The target is a phosphoesterase from Planctomycetota, and the binder is a nanobody.
Target sequence: MLIGVMSDTHDNLPKIAAALQLFAGRGVAVILHAGDYVAPFALKLLLKTGIPLVGVLGNNDGERAGLKALCATLYDPPHRLHLGGRLVLLTHDPAGLPSQPEADLIVHGHTHSACIERGEPLVVNPGEAGGWLTGTCTVGVVDLDTMQAEIADLGPQETTPI
Starting binder sequence: QVQLQESGGGLVQAGGSLRLSCAASAAIRGEDVFGWYRQAPGKERAAAAAALSDGETYAADSVKGRFTISRDNAKNTVYLQMNSLKPEDTAVYYCAAVPFPDLIFGYWGQGTQVTVSS

The predicted pose of the binder on its target:
Amino acid sequence: MLIGVMSDTHDNLPKIAAALQLFAGRGVAVILHAGDYVAPFALKLLLKTGIPLVGVLGNNDGERAGLKALCATLYDPPHRLHLGGRLVLLTHDPAGLPSQPEADLIVHGHTHSACIERGEPLVVNPGEAGGWLTGTCTVGVVDLDTMQAEIADLGPQETTPI
Amino acid sequence: QVQLQESGGGLVQAGGSLRLSCAASAAIRGEDVFGWYRQAPGKERAAAAAALSDGETYAADSVKGRFTISRDNAKNTVYLQMNSLKPEDTAVYYCAAVPFPDLIFGYWGQGTQVTVSS
């Protein structure tokens, strides 16, 4: 089972579209979103592709009621779920996690810095999809059968250069 | 390749109005998603308003009731009507478009400066 992992989309509609196109092209079965959507309109775009989404709220998600009204699978972090025979821990800020959390995979955001920490658990920060802070727009793809993870760059998605 | 060109920026007094235009080089479809974004000096670019493929619109809390997004498909143009302008609305305004449902690419314009004097 391939899953898409993303975080910190921060209302960037063009980069959300690029991420969704990448996930669809890879045959991603589920999207995990680690928070910071931020507005309900951006979440609406995420939901229109028909790929199931499970997410947590981030520190910039002030319109919590509006977000939860659009998507029943948005949770307060941390959130545990079972996907593809794996125990997945989804959170925004990893700083509150115990030193040895029970999970096969940890997905988080918050730092806007893409990182894969191989081991048990596998730890994936997909980076920021919105790219507003770092200038680099990224997502992750995880194969839950092999526990292999990849960071994918969204950078070449704009075709109207200055 | 789709090109977006913003226009209608300029200097305006506080309490005034401007209408920004975003002309597209290709036909605008009712299913396309559009956004207006702004970047004030020293701040991150942020969404001001959006028009979704289902016809629903969004405005950020800071501009709600003052800014209205609309489109004229005959002219391949998307508009941002900005009323009751404040000095804090001073920014470069960018148009973005996402062809939906194709989700092939998102497009940005070059930006237009809006300056609101006190």
The structures and the outcomes described here are all computed; no affinity was measured.

The first design carried two mutations, Asp54 to Phe in CDR2 and Ala96 to Ser in CDR3. Residues are counted sequentially along each chain, not by an antibody numbering scheme. The starting nanobody had no dependable modelled placement on the target, so the contacts of Asp54 and Ala96 were unknown. Relative to the starting binder, which was the working design at this point, the pair seemed in the predictions to disfavor complex formation with the target. Phe54 and Ser96 had no trustworthy placement either, so the contacts offer no explanation.

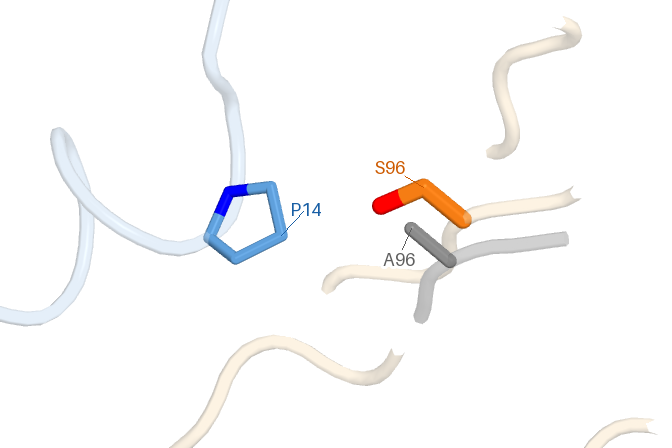
Close-up of the binder's Ala96 to Ser near Pro14 of the target, with the old side chain in gray, the new one in orange and the target in blue. Throughout, dashed lines are the polar contacts of just the one model drawn; the discussion ignores those that don't recur across predictions.

The next design left that pair out and changed two CDR3 positions, Ala96 to Ile and Gly106 to Ser. Neither original residue had a contact that could be relied on. With both mutations in place, the target was predicted to be engaged worse than by the working design. The new side chains could not be placed with confidence, and the reason stays open.

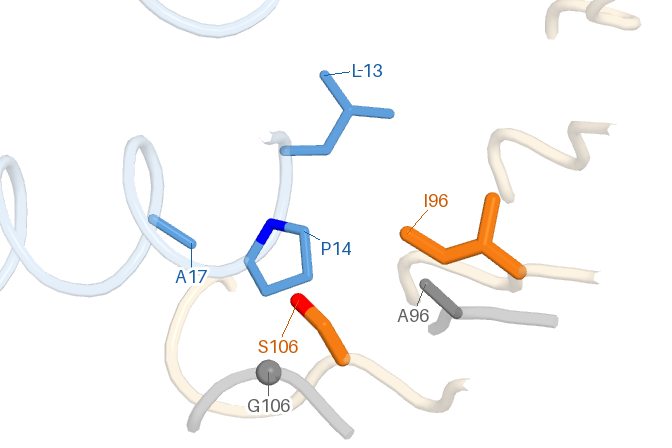
Close-up of the binder's Ala96 to Ile and Gly106 to Ser, with Leu13, Pro14 and Ala17 of the target.

Tyr58 to Trp, at the end of CDR2, was then combined with Tyr107 to Gln, late in CDR3. The contacts of both tyrosines were still unknown. The predicted affinity of this variant, set against the working design, came out ahead, and both mutations were carried forward. The model now showed Trp58 against Ala39 and Phe41 of the target, with a hydrogen bond to Glu63, while Gln107 held no lasting contact. A large aromatic side chain probably suits the apolar surface of Ala39 and Phe41, though the pair was not separated.

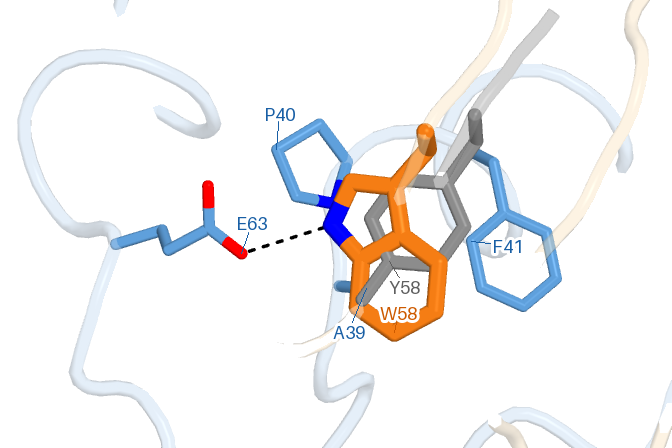
Close-up of the binder's Tyr58 to Trp, with Ala39, Pro40, Phe41 and Glu63 of the target.

With a usable model in hand, the next design changed Glu56 to Gln in CDR2 and Phe105 to Ile in CDR3. Glu56 had formed a salt bridge with Lys44 on a target helix, and Phe105 had rested on Pro14. Against the target, the two mutations were predicted to make for a worse binder, and the working design stayed as it was. Neither new residue had a reliable placement. Gln is neutral and cannot replace the salt bridge to Lys44, which may be part of the cost; the share due to Ile105 is unknown.

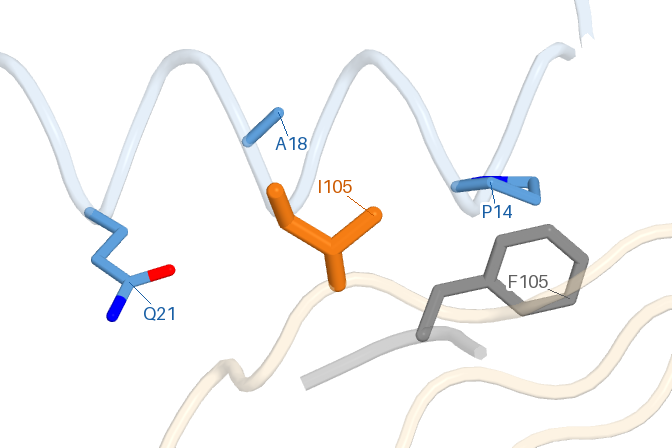
Close-up of the binder's Phe105 to Ile, with Pro14, Ala18 and Gln21 of the target.

Ser53 to Asn in CDR2 and Leu103 to Phe in CDR3 came next. Ser53 had only grazed the target's Lys48, whereas Leu103 had sat against Ala17. The double mutant, compared with the working design, was predicted to reduce affinity for the target, and it was not kept. Asn53 still made only a slight touch on Lys48. Phe103 left Ala17 for Gln21 and Leu45, and framework residue Tyr37 lost its contact with the target's Trp132. The larger ring at 103 may have disturbed the neighboring packing.

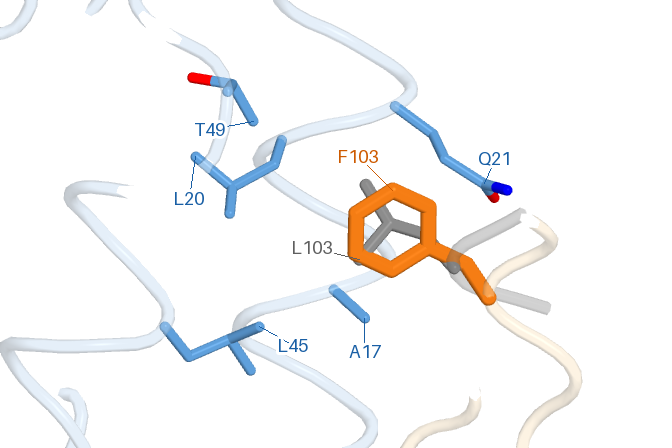
Close-up of the binder's Leu103 to Phe, with Ala17, Leu20, Gln21, Leu45 and Thr49 of the target.

A single mutation followed, Phe105 to Tyr, at the CDR3 position that had leaned on Pro14. Carrying it, the binder was predicted to be, in relation to the working design, about unchanged in binding, and Phe105 was retained. Tyr105 moved its contact to Ala18, and Leu103 lost its hold on Ala17. Tyr keeps the aromatic ring and adds only a hydroxyl, which may be why so little changed overall.

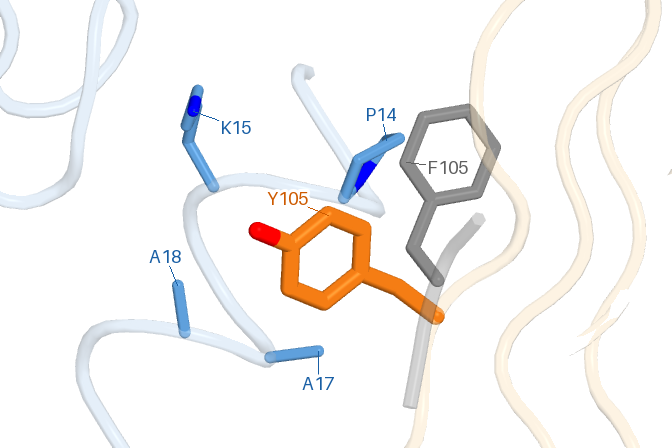
Close-up of the binder's Phe105 to Tyr, with Pro14, Lys15, Ala17 and Ala18 of the target.

Pro101 to Arg and Gln107 to Tyr, both in CDR3, were made together; the second restored the residue that the starting binder had at 107. Neither Pro101 nor Gln107 had a lasting contact with the target. Relative to the working design, the pair seemed in the predictions to favor complex formation, and both mutations were carried forward. The modelled pose shifted. Tyr107 now met Pro161, and Arg101 still had no stable partner. Phe100 gained Leu45, while Ile104 gained Ala17 and a hydrogen bond from its backbone to Gln21. Tyr37 lost Trp132, Leu103 lost Ala17, and Phe105 lost Pro14. The aromatic ring of Tyr107 probably suits Pro161 better than the polar Gln did, but the benefit cannot be assigned to one mutation.

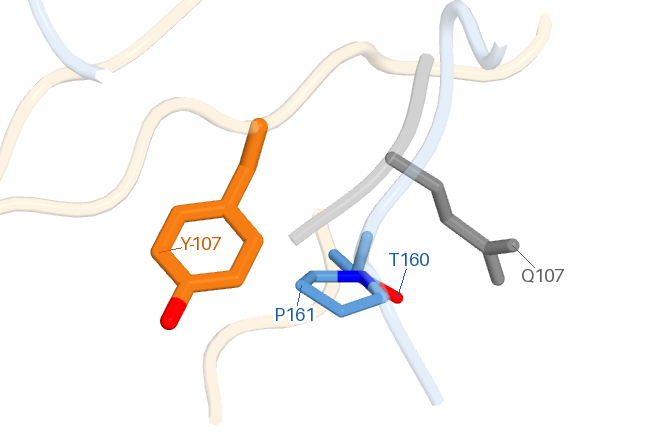
Close-up of the binder's Gln107 to Tyr, the old binder laid onto the new pose, with Thr160 and Pro161 of the target.

The next design changed two CDR3 residues, Ile104 to Asn and Gly106 to Leu. Ile104 had been lying against Ala17, its backbone hydrogen-bonded to Gln21, and Gly106 had lightly touched Pro14, Ala17 and Thr159. With these mutations in place, the target was predicted to be engaged far worse than by the working design, which was kept. The placement was no longer dependable. A polar Asn where Ile had met Ala17 is a plausible contributor, as is the added bulk at 106.

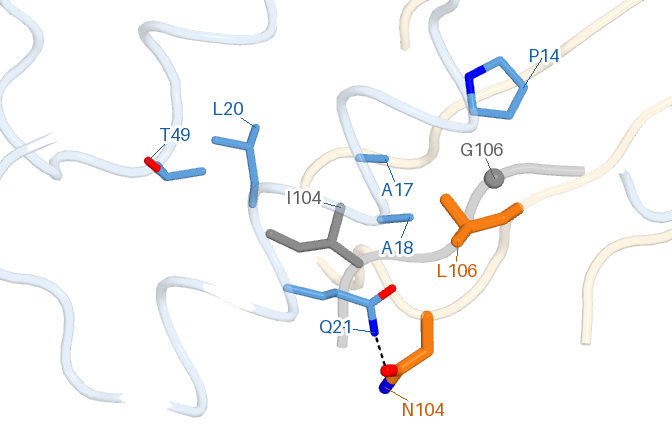
Close-up of the binder's Ile104 to Asn and Gly106 to Leu, with Pro14, Ala17, Ala18, Leu20, Gln21 and Thr49 of the target.

Phe105 to Glu was tested alone. In the shifted pose Phe105 made only a glancing contact with Ala17. The predicted affinity of the Glu variant, set against the working design, came out about even, and Phe105 stayed. Glu105 touched Ala17 just as lightly, and framework residue Arg45 picked up a contact with Thr159. With so little contact at 105, even a change from an aromatic to a charged side chain seems to have mattered little.

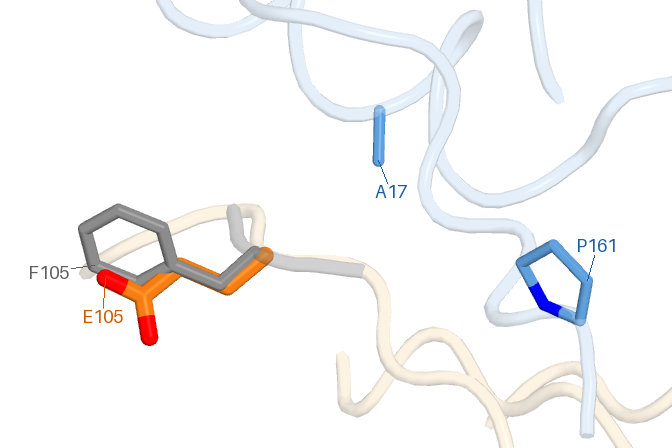
Close-up of the binder's Phe105 to Glu, with Ala17 and Pro161 of the target.

Two small CDR3 residues were then replaced by the largest side chain, Ala96 to Trp and Gly106 to Trp. Ala96 had sat against Pro14, and Gly106 had brushed Pro14, Ala17 and Thr159. Against the target, the pair was predicted to make for a far worse binder, and it was dropped. No reliable placement remained for either Trp. Both sites lie close to the target, so there may be no room for such bulk.

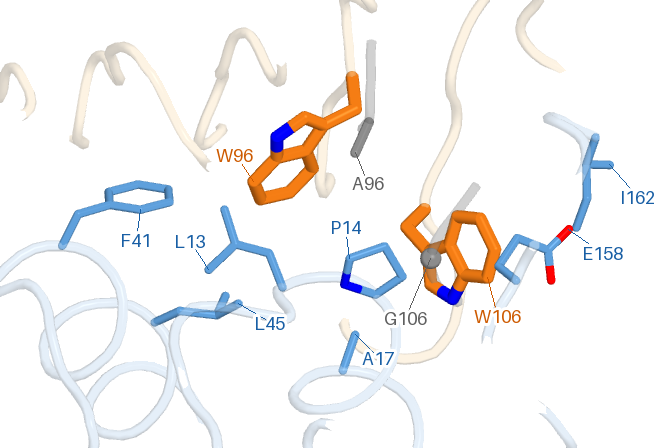
Close-up of the binder's Ala96 to Trp and Gly106 to Trp, with Leu13, Pro14, Ala17, Phe41, Leu45, Glu158 and Ile162 of the target.

Phe34 to Tyr in CDR1 was paired with Gly106 to Ser. Phe34 had only skimmed Leu13 of the target, and Gly106 had the same light contacts as before. The double mutant, compared with the working design, was predicted to reduce affinity for the target greatly, and the working design stood. The pose was lost. The contacts at stake were slight, so they do not account for so large a drop.

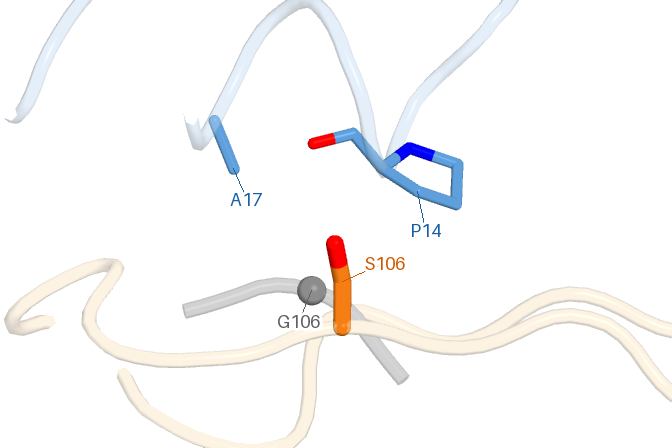
Close-up of the binder's Gly106 to Ser, with Pro14 and Ala17 of the target.

Leu52 to Lys in CDR2 and Tyr107 to Arg in CDR3 placed two positive charges at the interface. Leu52 had covered Phe41 and Lys44 of the target, and Tyr107 had rested on Pro161. Carrying both, the binder was predicted to be, in relation to the working design, severely impaired in binding, and neither was kept. The model no longer gave a reliable position for either residue. Lys52 would put a positive charge near the target's Lys44, a likely source of repulsion.

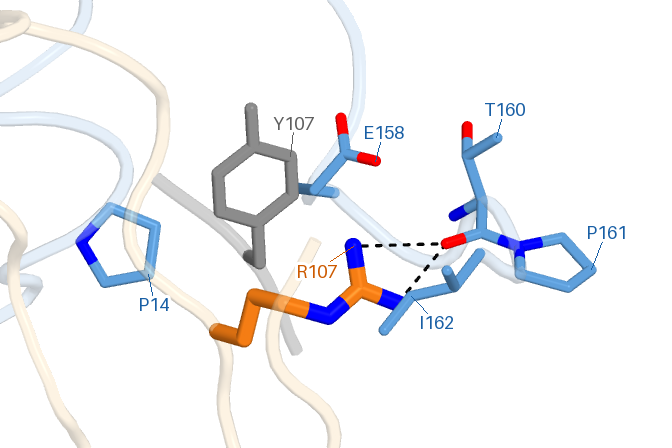
Close-up of the binder's Tyr107 to Arg, with Pro14, Glu158, Thr160, Pro161 and Ile162 of the target.

Leu52 to Val, a milder change at the same CDR2 position, was joined by Ala96 to Tyr in CDR3. The residues replaced were the Leu over Phe41 and Lys44 and the Ala against Pro14. Relative to the working design, the pair seemed in the predictions to disfavor complex formation strongly, and it was set aside. No trustworthy contacts remained. Val is apolar but shorter than Leu and may not fill the same space, while Tyr96 adds bulk; the two effects cannot be told apart.

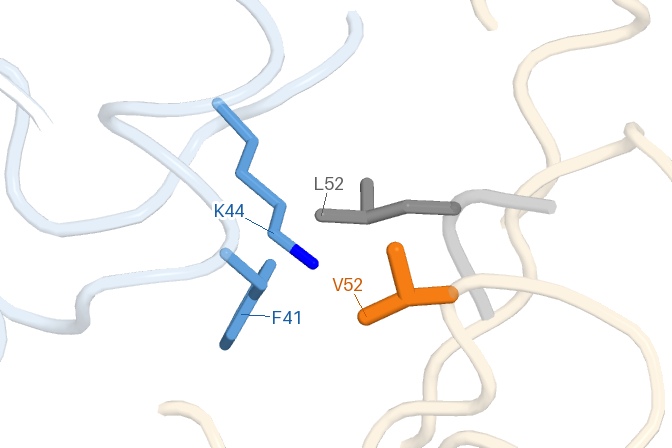
Close-up of the binder's Leu52 to Val, with Phe41 and Lys44 of the target.

Two alanines were changed next, Ala50 to Pro in CDR2 and Ala96 to Ile in CDR3. Ala50 had contacted Phe41, and Ala96 had contacted Pro14. With both mutations in place, the target was predicted to be engaged far worse than by the working design, which again stayed. Neither new residue could be placed with confidence. Both are larger than Ala, and the close contacts at these sites may not allow the extra size.

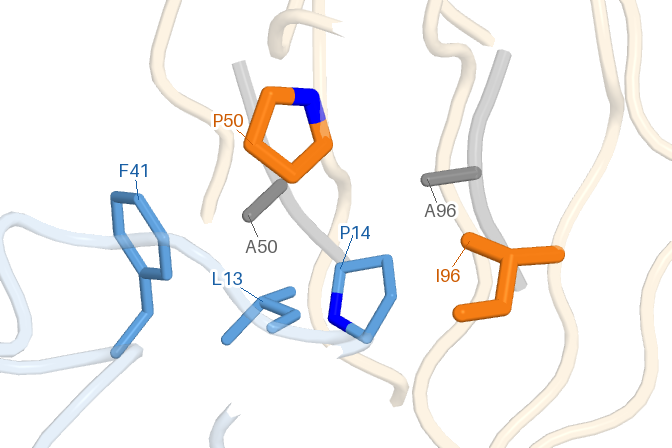
Close-up of the binder's Ala50 to Pro and Ala96 to Ile, with Leu13, Pro14 and Phe41 of the target.

Glu56 to Asp was a single mutation in CDR2, at the residue paired with Lys44 in a salt bridge. The predicted affinity of the Asp56 variant, set against the working design, came out ahead, and Asp56 was carried forward. The salt bridge to Lys44 remained, and Val33 in CDR1 gained a contact with Lys48. Asp keeps the negative charge on a shorter side chain, which may let the binder settle slightly differently here.

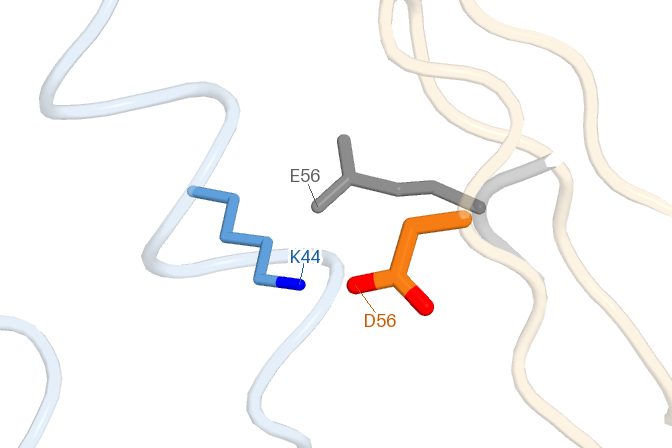
Close-up of the binder's Glu56 to Asp, with Lys44 of the target.

Leu52 to Arg in CDR2 was combined with Val98 to Ser in CDR3. Leu52 still lay over Phe41 and Lys44, and Val98 was set among Leu13, Ala17 and Leu45. Against the target, the pair was predicted to make for a far worse binder, and neither mutation was kept. The pose became unreliable. Arg52 would bring positive charge toward Lys44, and Ser98 would put a polar group among apolar side chains; either could have contributed.

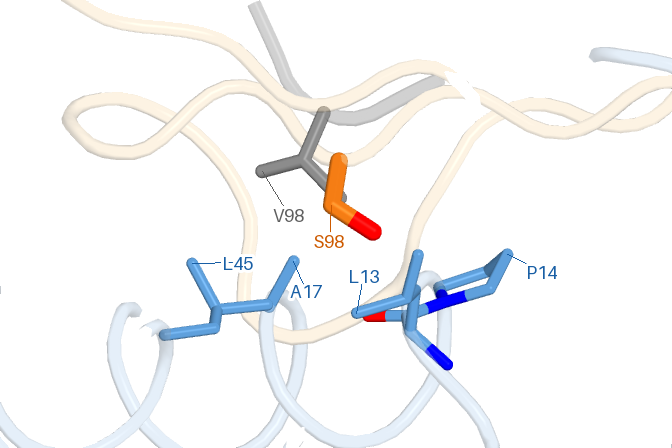
Close-up of the binder's Val98 to Ser, the variant laid onto the earlier design's pose, with Leu13, Pro14, Ala17 and Leu45 of the target.

Pro99 to Phe and Phe100 to Met changed neighboring residues in CDR3. Pro99 had no lasting contact, while Phe100 reached Lys48 and Thr49 of the target. The double mutant, compared with the working design, was predicted to enhance affinity for the target, and both mutations were kept. Phe99 still had no stable partner, and Met100 held Lys48 but not Thr49. These contacts do not explain the gain.

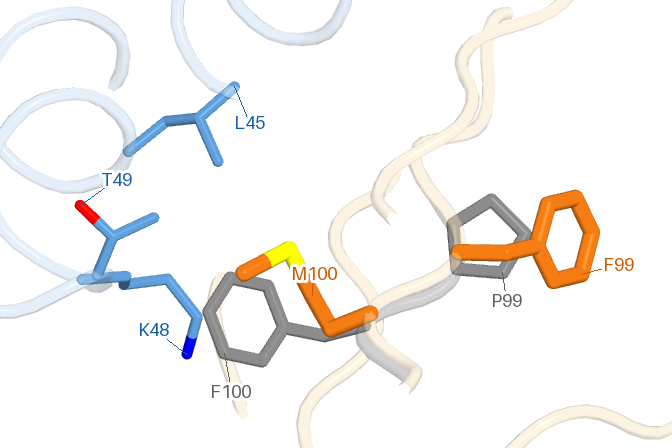
Close-up of the binder's Pro99 to Phe and Phe100 to Met, with Leu45, Lys48 and Thr49 of the target.

That last variant is the best design overall, predicted to be far better than the starting binder and now with a confident modelled pose. It differs from the start by Asp56, Trp58, Phe99, Met100 and Arg101.
Final binder sequence: QVQLQESGGGLVQAGGSLRLSCAASAAIRGEDVFGWYRQAPGKERAAAAAALSDGDTWAADSVKGRFTISRDNAKNTVYLQMNSLKPEDTAVYYCAAVFMRDLIFGYWGQGTQVTVSS

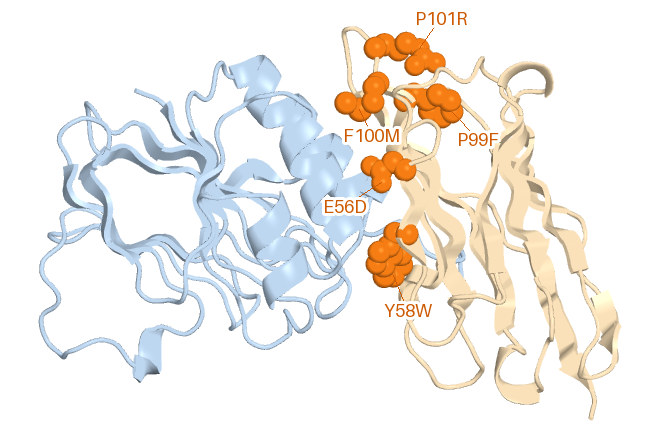
The whole final complex, with the target in pale blue, the binder in pale orange and the side chains that differ from the start as orange spheres.

The predictions favor a binder that covers the apolar patches on this target's helices and pairs with the lysines beside them. In CDR2, Leu52 sits over Phe41 and Lys44; Lys, Arg and Val there all came with large predicted losses, though always alongside a second mutation. A full-sized, uncharged apolar side chain is therefore the safer choice. Position 56 should keep a negative charge for Lys44. Asp was predicted to improve on Glu by itself, while neutral Gln appeared only in a weaker pair. Trp58 suits Ala39, Phe41 and Glu63, and Ala50 is best left small against Phe41.

In CDR3, Val98 meets Leu13, Ala17 and Leu45, and Ile104 meets Ala17 and Leu20 while its backbone bonds to Gln21. Both seem to call for apolar side chains, although Ser98 and Asn104 were each tested only in pairs. Ala96, against Pro14, and Gly106 are best kept as they are: every replacement, small or large, fell in a design predicted to be worse, but never alone. Position 105 is more forgiving, since Tyr and Glu, each tested singly, changed little. Tyr107 is a reasonable choice beside Pro161, with its own contribution unresolved, and so are Phe99, Met100 and Arg101, which came in beneficial pairs.

In the framework, Tyr37 hydrogen-bonds to the backbone of Asp11 and Leu13, and Arg45 and Trp108 lie against Trp132; these were never mutated, so their value is inferred from contacts alone. Above all, the predictions advise against positive charge facing Lys44, polar groups among the apolar helix residues, and added bulk where Ala or Gly sits close to the target.